# A Minibinder for L-Fucose Mutarotase, Swap by Swap

The surface of L-fucose mutarotase that this binder covers is made mostly of helices, with loops alongside. It mixes leucines and prolines with polar and charged side chains, and it extends to the tail of the target chain. Across it lie the two helices of a 66-residue minibinder.

Target sequence: MVVLIGIPRILSPELLHTLAKMGHGDEIVLADANFPSAGCCRHGPIEIRADGLAIPALLEAILQLLPLDAYDPSPVMLMDREPVDKERKLQTPIWEEYDKIVQASHGGATPVKTALIPRFDFYERAKKAFAIVHTGEAALYGNIILKKGVLP

Starting binder: SRWADMTLDEQAQEIEKIAQELSDYFRRLEARSAANGGLDAAEIARYRRNLQGAFDYMREENRRQQ

Co-folded model of the target and the binder:
């Protein structure tokens, strides 16, 4: 039997089903451990629990199955720091780790652009997502939204 | 319907339904690309292989739970 490469077992059947059901322009949130996922999901998104998993591994795996929207100027979105954290110059090294993963997955000559969205605007966008994956990611400001493109 | 609310038999049927819809979609993409000088064929093939692998994994897991 030939083992197919590229599907890490980190992706549960529920998550795989969700990714397959998403349409063009649908969004998925990978939420850090502090994100109010249950509250946001009362507005419609499917809640998927991944409490024992970190976002970088999930992100890398998801991007093997989920094309990013090429028509959107910023198909990747992060929750921006609150003003007090900006004043304190709080570092967010997780954002650099995500960018490396996103750019490696993309492979194109034009880099994928990432938007920073203020906290409460991020919540409003998350409430309209197709799904929210609640993870055990401990990094501050670790939330990320991906917008699905068209499979070319 | 939500995946978590399905029985194992319903999940098996859902897997095959989505796999067929994906197969039909890729057939149409390939026809359009050929007609229009289209999209990056290697990228299309990569996503097709990865999604086929995902469905094979889902089938395997469903069979184990039966």
């Amino acid at each position: 039997m030939v083992v197919l490469i590229g599907i890490p077992r980190i992706l549960s059947p529920e998550l795989l089903h969700t990714l397959a059901k998403m349409g063009h322009g649908d969004e998925i949130v990978l939420a850090d451990a502090n994100f109010p996922s249950a509250g946001c999901c009362r507005h419609g998104p499917i809640e998927i629990r991944a409490d024992g998993l970190a976002i970088p591994a999930l992100l890398e795996a998801i991007l093997q199955l989920l094309p990013l929207d090429a028509y959107d100027p910023s198909p990747v979105m992060l929750m921006d720091r609150e003003p007090v954290d900006k004043e304190r110059k709080l570092q967010t090294p997780i954002w650099e780790e995500y960018d490396k993963i996103v750019q490696a997955s993309h492979g194109g000559a034009t880099p994928v652009k990432t938007a920073l969205i203020p906290r409460f605007d991020f919540y409003e966008r998350a409430k309209k997502a197709f799904a929210i994956v609640h993870t055990g990611e401990a990094a501050l400001y670790g939330n990320i939204i991906l917008k699905k493109g068209v499979l070319p | 319907s939500r995946w978590a609310d399905m029985t194992l038999d319903e999940q098996a049927q859902e897997i095959e339904k989505i796999a067929q819809e994906l197969s039909d979609y890729f057939r149409r993409l390939e026809a359009r690309s050929a007609a229009n000088g289209g999209l990056d064929a290697a990228e299309i093939a990569r996503y097709r292989r990865n999604l086929q692998g995902a469905f094979d994994y889902m089938r395997e897991e469903n069979r184990r739970q039966q």

Every structure and every effect on binding here is a computed estimate, presumably sensible but never measured.

At the start, the binder's second helix runs from target P152, past L65 and L16, to P13. Its first helix touches target H17, K21 and L151, and a loop places binder W3 against target P13, E14 and H17. Each trial makes one or two swaps in the current lead, the best binder so far, and is judged against it.

## The second helix and the loop before it

Does N50->L make this binder stickier to the target?

Result: No, it is predicted to be far less sticky. Binder N50, in the second helix, hydrogen-bonds to the backbone of target Q64. Leucine is similar in size but its side chain cannot make that bond, and the variant has no reliable placement on the target. This suggests that the bond helps position the helix. N50 stays.

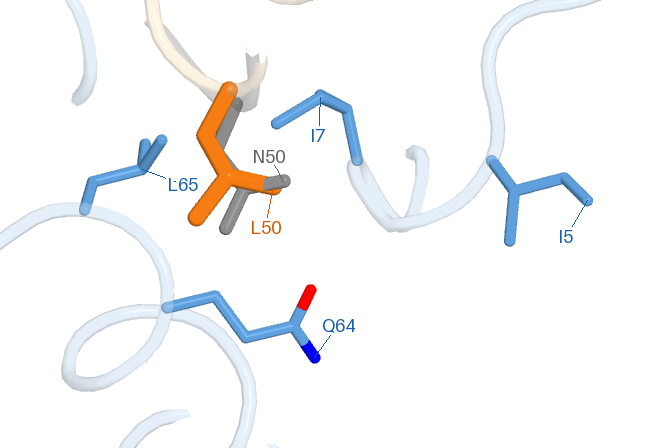
N50->L near target Q64 and L65, with the variant laid onto the earlier pose, the old side chain in gray, the new one in orange and target residues in blue. In every panel, a dashed line is a polar contact in that particular model; the text follows the consensus of the predictions, so the two can differ.

Should we prioritize L39->M with E61->R when choosing which binders to make?

Result: No, move the pair down the queue; predicted binding falls sharply. Binder L39, in the loop between the helices, rests on target P152, while binder E61, late in the second helix, rests on target P13. With both swapped, no convincing complex emerges. An arginine might be repelled by nearby target R9, but we cannot assign the loss to either swap alone. Neither is kept.

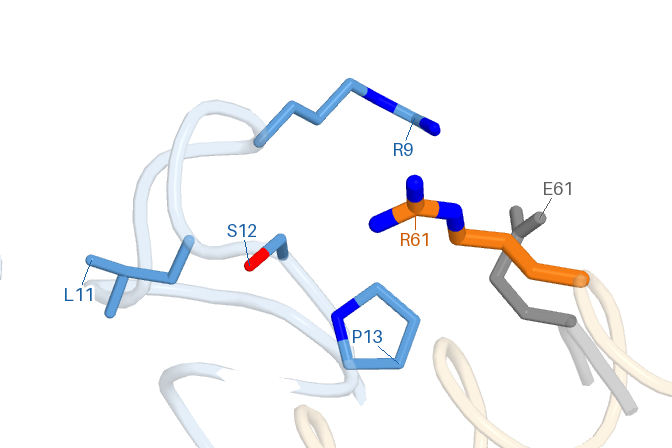
E61->R beside target R9, L11, S12 and P13.

Would the A54->I variant outcompete the current lead for the target?

Result: No, it is expected to lose by a wide margin. Binder A54, midway along the second helix, fits its methyl group against target L16 and L65. With isoleucine, the binder's position becomes uncertain. The patch is hydrophobic, but it probably has too little room for a branched side chain. The starting design remains the current lead.

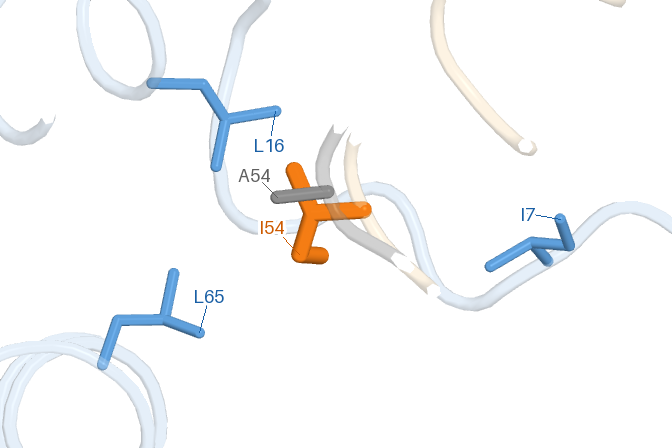
A54->I among target I7, L16 and L65.

## The target surface from R9 to K21

What about I18->L: is it worth making?

Result: Probably, yes. A gain in binding is predicted. In the binder's first helix, both isoleucine and leucine lie against target K21, whose long hydrocarbon stem suits a nonpolar neighbor. Elsewhere, binder R32 gains a hydrogen bond to the backbone of target L151. The local contact does not explain the gain, though leucine's greater preference for helices may help this one settle. L18 is carried forward.

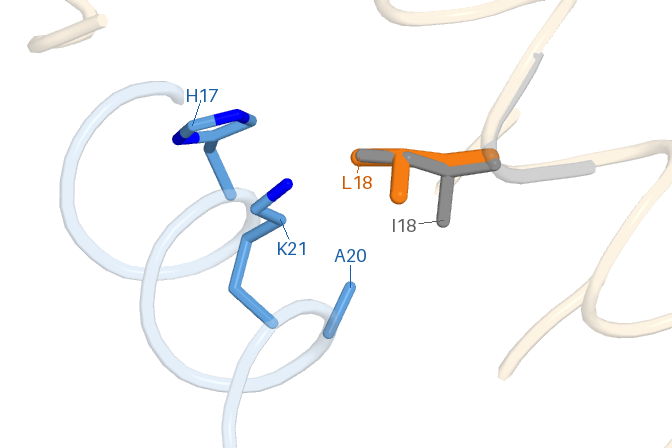
I18->L beside target H17, A20 and K21.

Is the M58->W variant likely to gain or lose affinity?

Result: It is predicted to lose a great deal. In the current lead, M58 of the second helix nestles against target P13, L16 and H17. Tryptophan touches the same residues, but the binder shifts. Binder L29 leaves target L151, and binder R32 loses its hydrogen bonds to the backbone of target L151 and P152. A rigid ring seems to fit here only at the cost of distant contacts, so the flexible methionine stays.

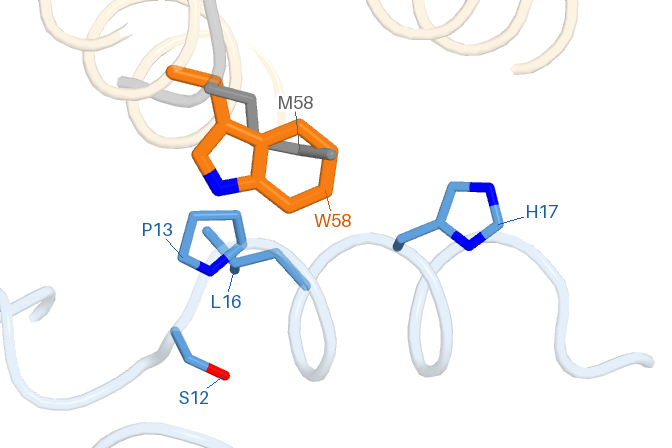
M58->W with target S12, P13, L16 and H17.

Is it fair to say that E60->K outperforms the current lead?

Result: No, its computed binding is weaker. Binder E60, in the second helix, has no consistent partner on the target. Lysine puts a positive charge close to target R9, and the bond from binder R32 to the backbone of target L151 disappears. Repulsion is a likely cause, since charges can act without touching. We keep E60.

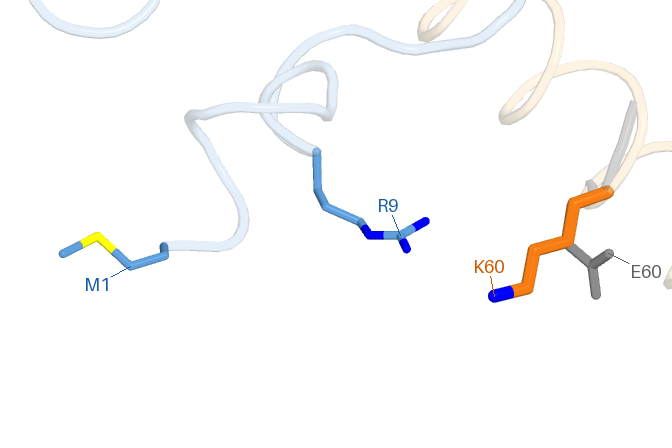
E60->K near target M1 and R9.

## The target's tail and the L65 patch

Does D40->H make the binder hold the target more tightly?

Result: Yes, a tighter hold is predicted. Binder D40, in the connecting loop, only grazes target P152, whereas histidine settles against it. Flat aromatic rings often pair well with proline, and that may be the benefit here. H40 joins L18 in the current lead.

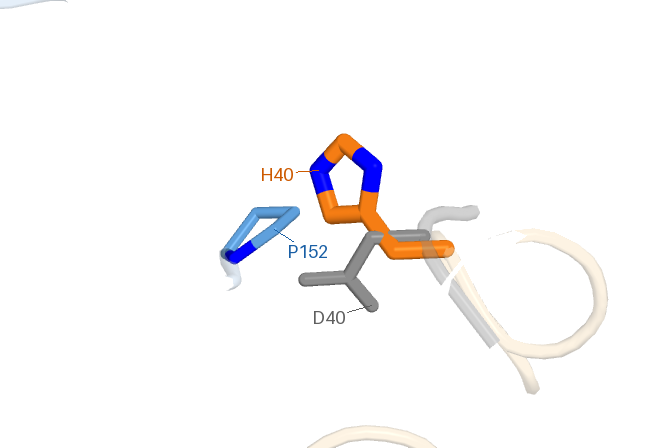
D40->H beside target P152.

Does L51->R deserve priority among the binders to make?

Result: Not particularly; predicted binding is about unchanged. Binder L51, in the second helix, leans on target L65. Arginine preserves that contact and adds a hydrogen bond to the same residue's backbone, while binder E60 gains a salt bridge with target R9. However, the new arginine also sits near the positive charge of target K148, and the gains and the repulsion may cancel. The swap is not adopted.

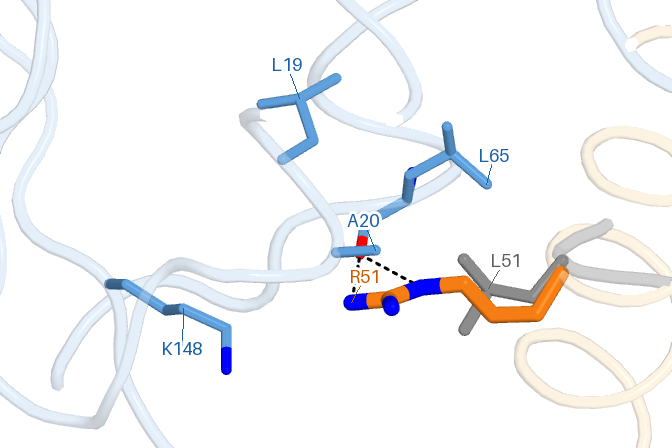
L51->R among target L19, A20, L65 and K148.

Would H40->I beat the current lead in a contest for the target?

Result: No, it is expected to lose heavily. Isoleucine still touches target P152, but binder E43 no longer does. New contacts, from binder L18 to target H17 and from binder I44 to target L151, do not compensate. Taken with the aspartate, this suggests that the loop benefits from histidine's shape or polarity, beyond simply reaching the proline. H40 stays.

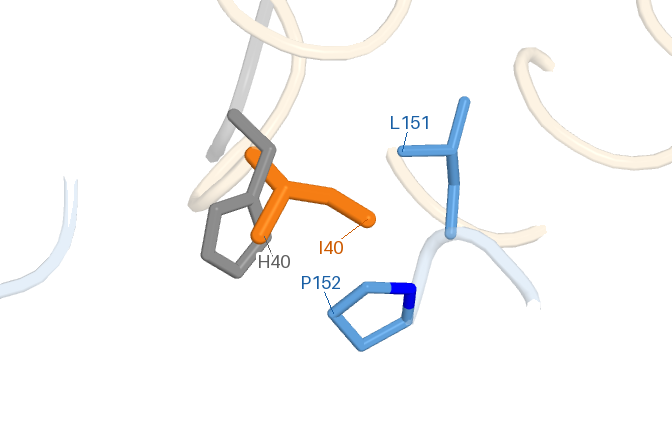
H40->I beside target L151 and P152.

## The P13 patch and the rim

Suppose we combine W3->S and Y57->W. Is that worthwhile?

Result: Probably not; binding is predicted to fall steeply. Binder W3 covers target P13, E14 and H17, and binder Y57, in the second helix, covers target R9, P13 and L16. Neither replacement keeps a stable contact, and the binder sits in a different pose. One swap removes a ring and the other enlarges one, so this trial cannot separate their effects. Both are dropped.

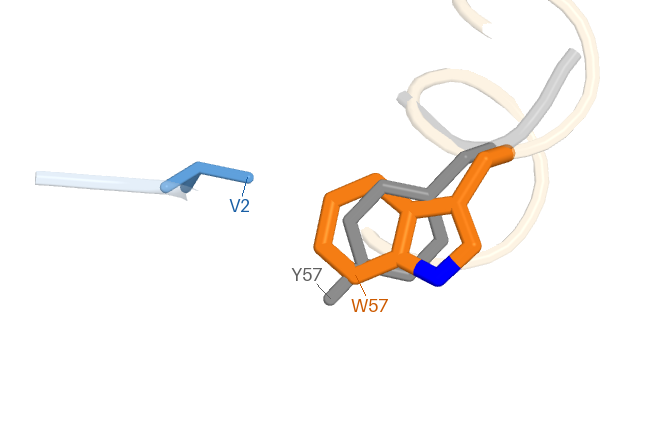
Y57->W near target V2, with the old binder laid onto the new pose.

Should we expect E61->Q to gain or lose affinity?

Result: Likely neither; modelled affinity holds about level. Glutamine has nearly the shape of glutamate and rests on target P13 as it did. The negative charge therefore appears dispensable at this binder position. The current lead keeps E61.

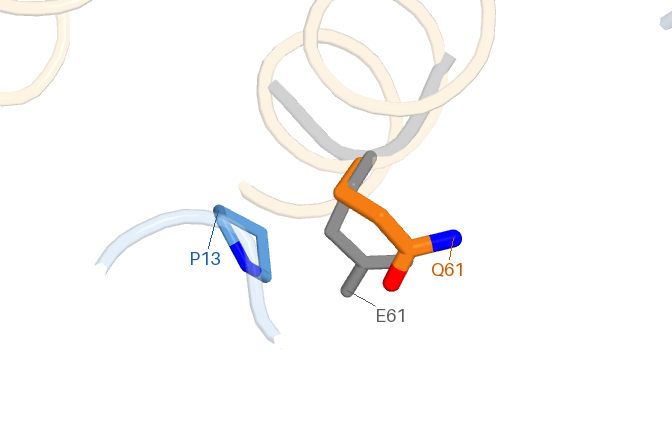
E61->Q beside target P13.

Can we say that R46->S binds better than the current lead?

Result: No, it is predicted to underperform. Binder R46, in the second helix, just brushes target S105, and serine makes no lasting contact. So faint a touch hardly explains the decline; serine's weaker tendency to form helices may contribute. R46 is retained.

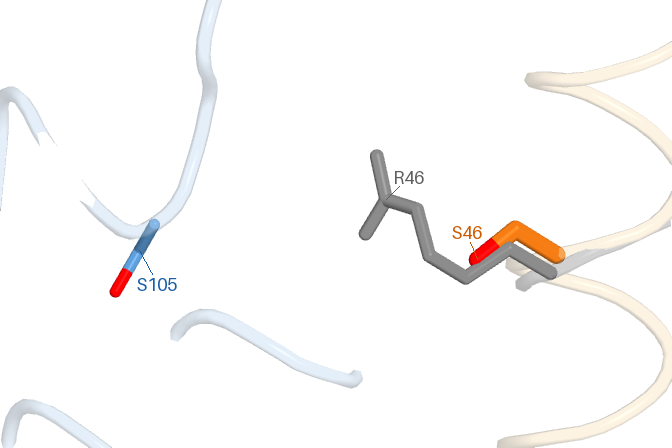
R46->S near target S105.

Is the binder any stickier with Y57->E?

Result: No, its predicted grip is much weaker. The tyrosine ring spreads over target R9, P13 and L16, but glutamate only skims R9, and binder A54 also loses touch with target L16. Although the charges are opposite, no salt bridge to the arginine appears. This site seems to need the broad packing that tyrosine supplies, and Y57 stays.

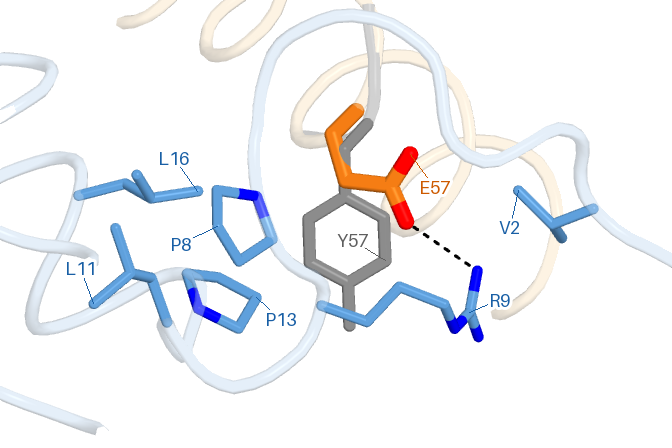
Y57->E with target R9, P13, L16 and their neighbors.

Should W3->Q move to the front of the queue?

Result: No, computed binding drops a long way. Glutamine gives up the tryptophan's contacts with target P13, E14 and H17, and the pose shifts. The binder's own E14 loses its packing against target H17 and its salt bridge with target K21, while binder R32 loses its bond to the backbone of target P152. Binder L18 does pick up target H17. Because this swap stands alone, we can infer that W3 helps anchor the wider interface, and it is kept.

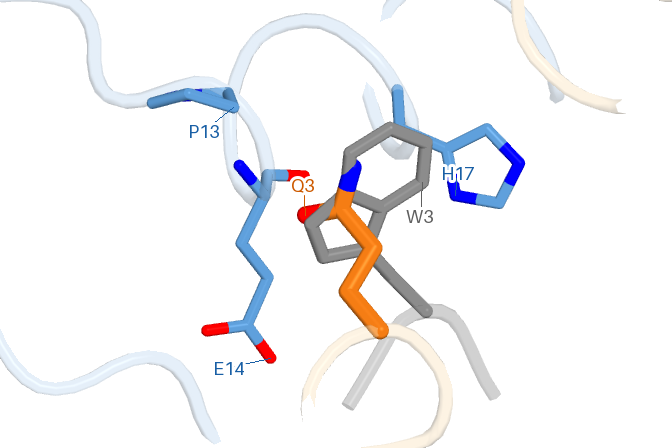
W3->Q beside target P13, E14 and H17.

Would a variant with S1->H and W3->K outcompete the current lead?

Result: No, it is predicted to fall far behind. Binder S1, at the tip of the chain, lightly touches target H17, which binder W3 also covers. Neither new residue holds on to the target, and the binder adopts another pose. Given the glutamine trial, losing tryptophan is the likelier cause, though the histidine is never tested alone. Neither swap is carried forward.

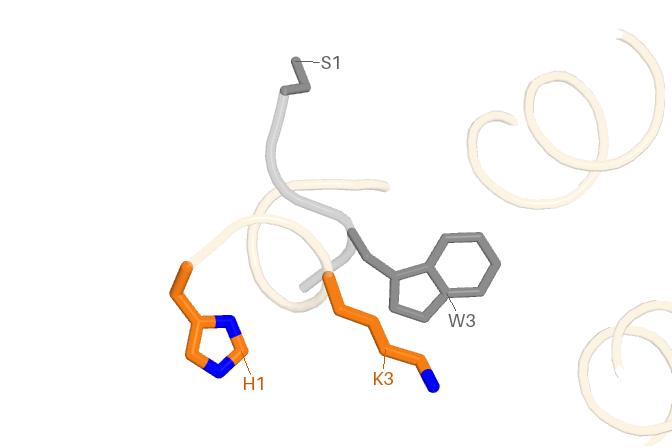
S1->H and W3->K, with the old binder laid onto the new pose and no target residue near enough to draw.

## Between target A20 and L65

How about L22->Y together with L51->W: worth it?

Result: Probably, yes; stronger binding is predicted. Binder L22, in the first helix, has no regular contact with the target, whereas tyrosine reaches target A20 and hydrogen-bonds to its backbone. At binder position 51, tryptophan keeps leucine's contact with target L65, extends to target L19 and A20, and hydrogen-bonds to the L65 backbone. Binder L18 now touches target A20 too.

Each new ring offers both a packing surface and a hydrogen-bond donor. Tryptophan bonds to the same residue that arginine did, without bringing a positive charge toward target K148. That may help, but the credit belongs to the pair, and both swaps are kept.

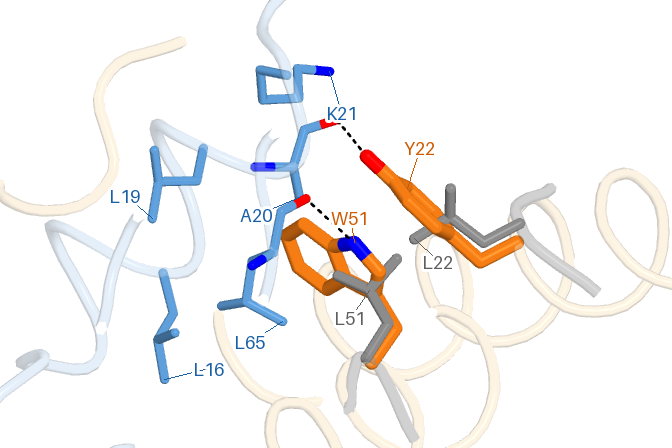
L22->Y and L51->W among target L16, L19, A20, K21 and L65.

## The whole interface

The best design in the series carries I18->L, L22->Y, D40->H and L51->W. Its predicted binding is far better than that of the start, and its interface is modelled with confidence.

Final binder: SRWADMTLDEQAQEIEKLAQEYSDYFRRLEARSAANGGLHAAEIARYRRNWQGAFDYMREENRRQQ

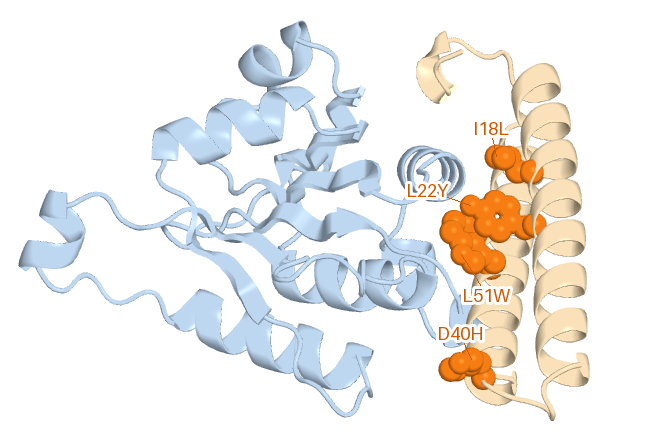
The final complex, with the target in pale blue, the binder in pale orange and the side chains that differ from the start as orange spheres.

So what does this target want from a binder? Around target P13, L16 and H17, the predictions favor the aromatic rings of binder W3 and Y57, with a flexible methionine at 58. Near target Q64 and L65, they favor a small alanine at binder position 54 and a hydrogen-bonding asparagine at 50. Toward target A20 and K21, they favor binder L18 and the pair Y22 and W51, whose rings pack while bonding to the target's backbone. At target P152, histidine is the preferred residue of those tried at binder position 40. Binder E14, F26, L29 and Y47 also line the interface, though no trial tests them.

The predictions argue against extra bulk at binder positions 54 and 58, leucine at 50, isoleucine at 40 and serine at 46. They also disfavor adding positive charge near target R9, and trading the rings of binder W3 or Y57 for flexible polar side chains.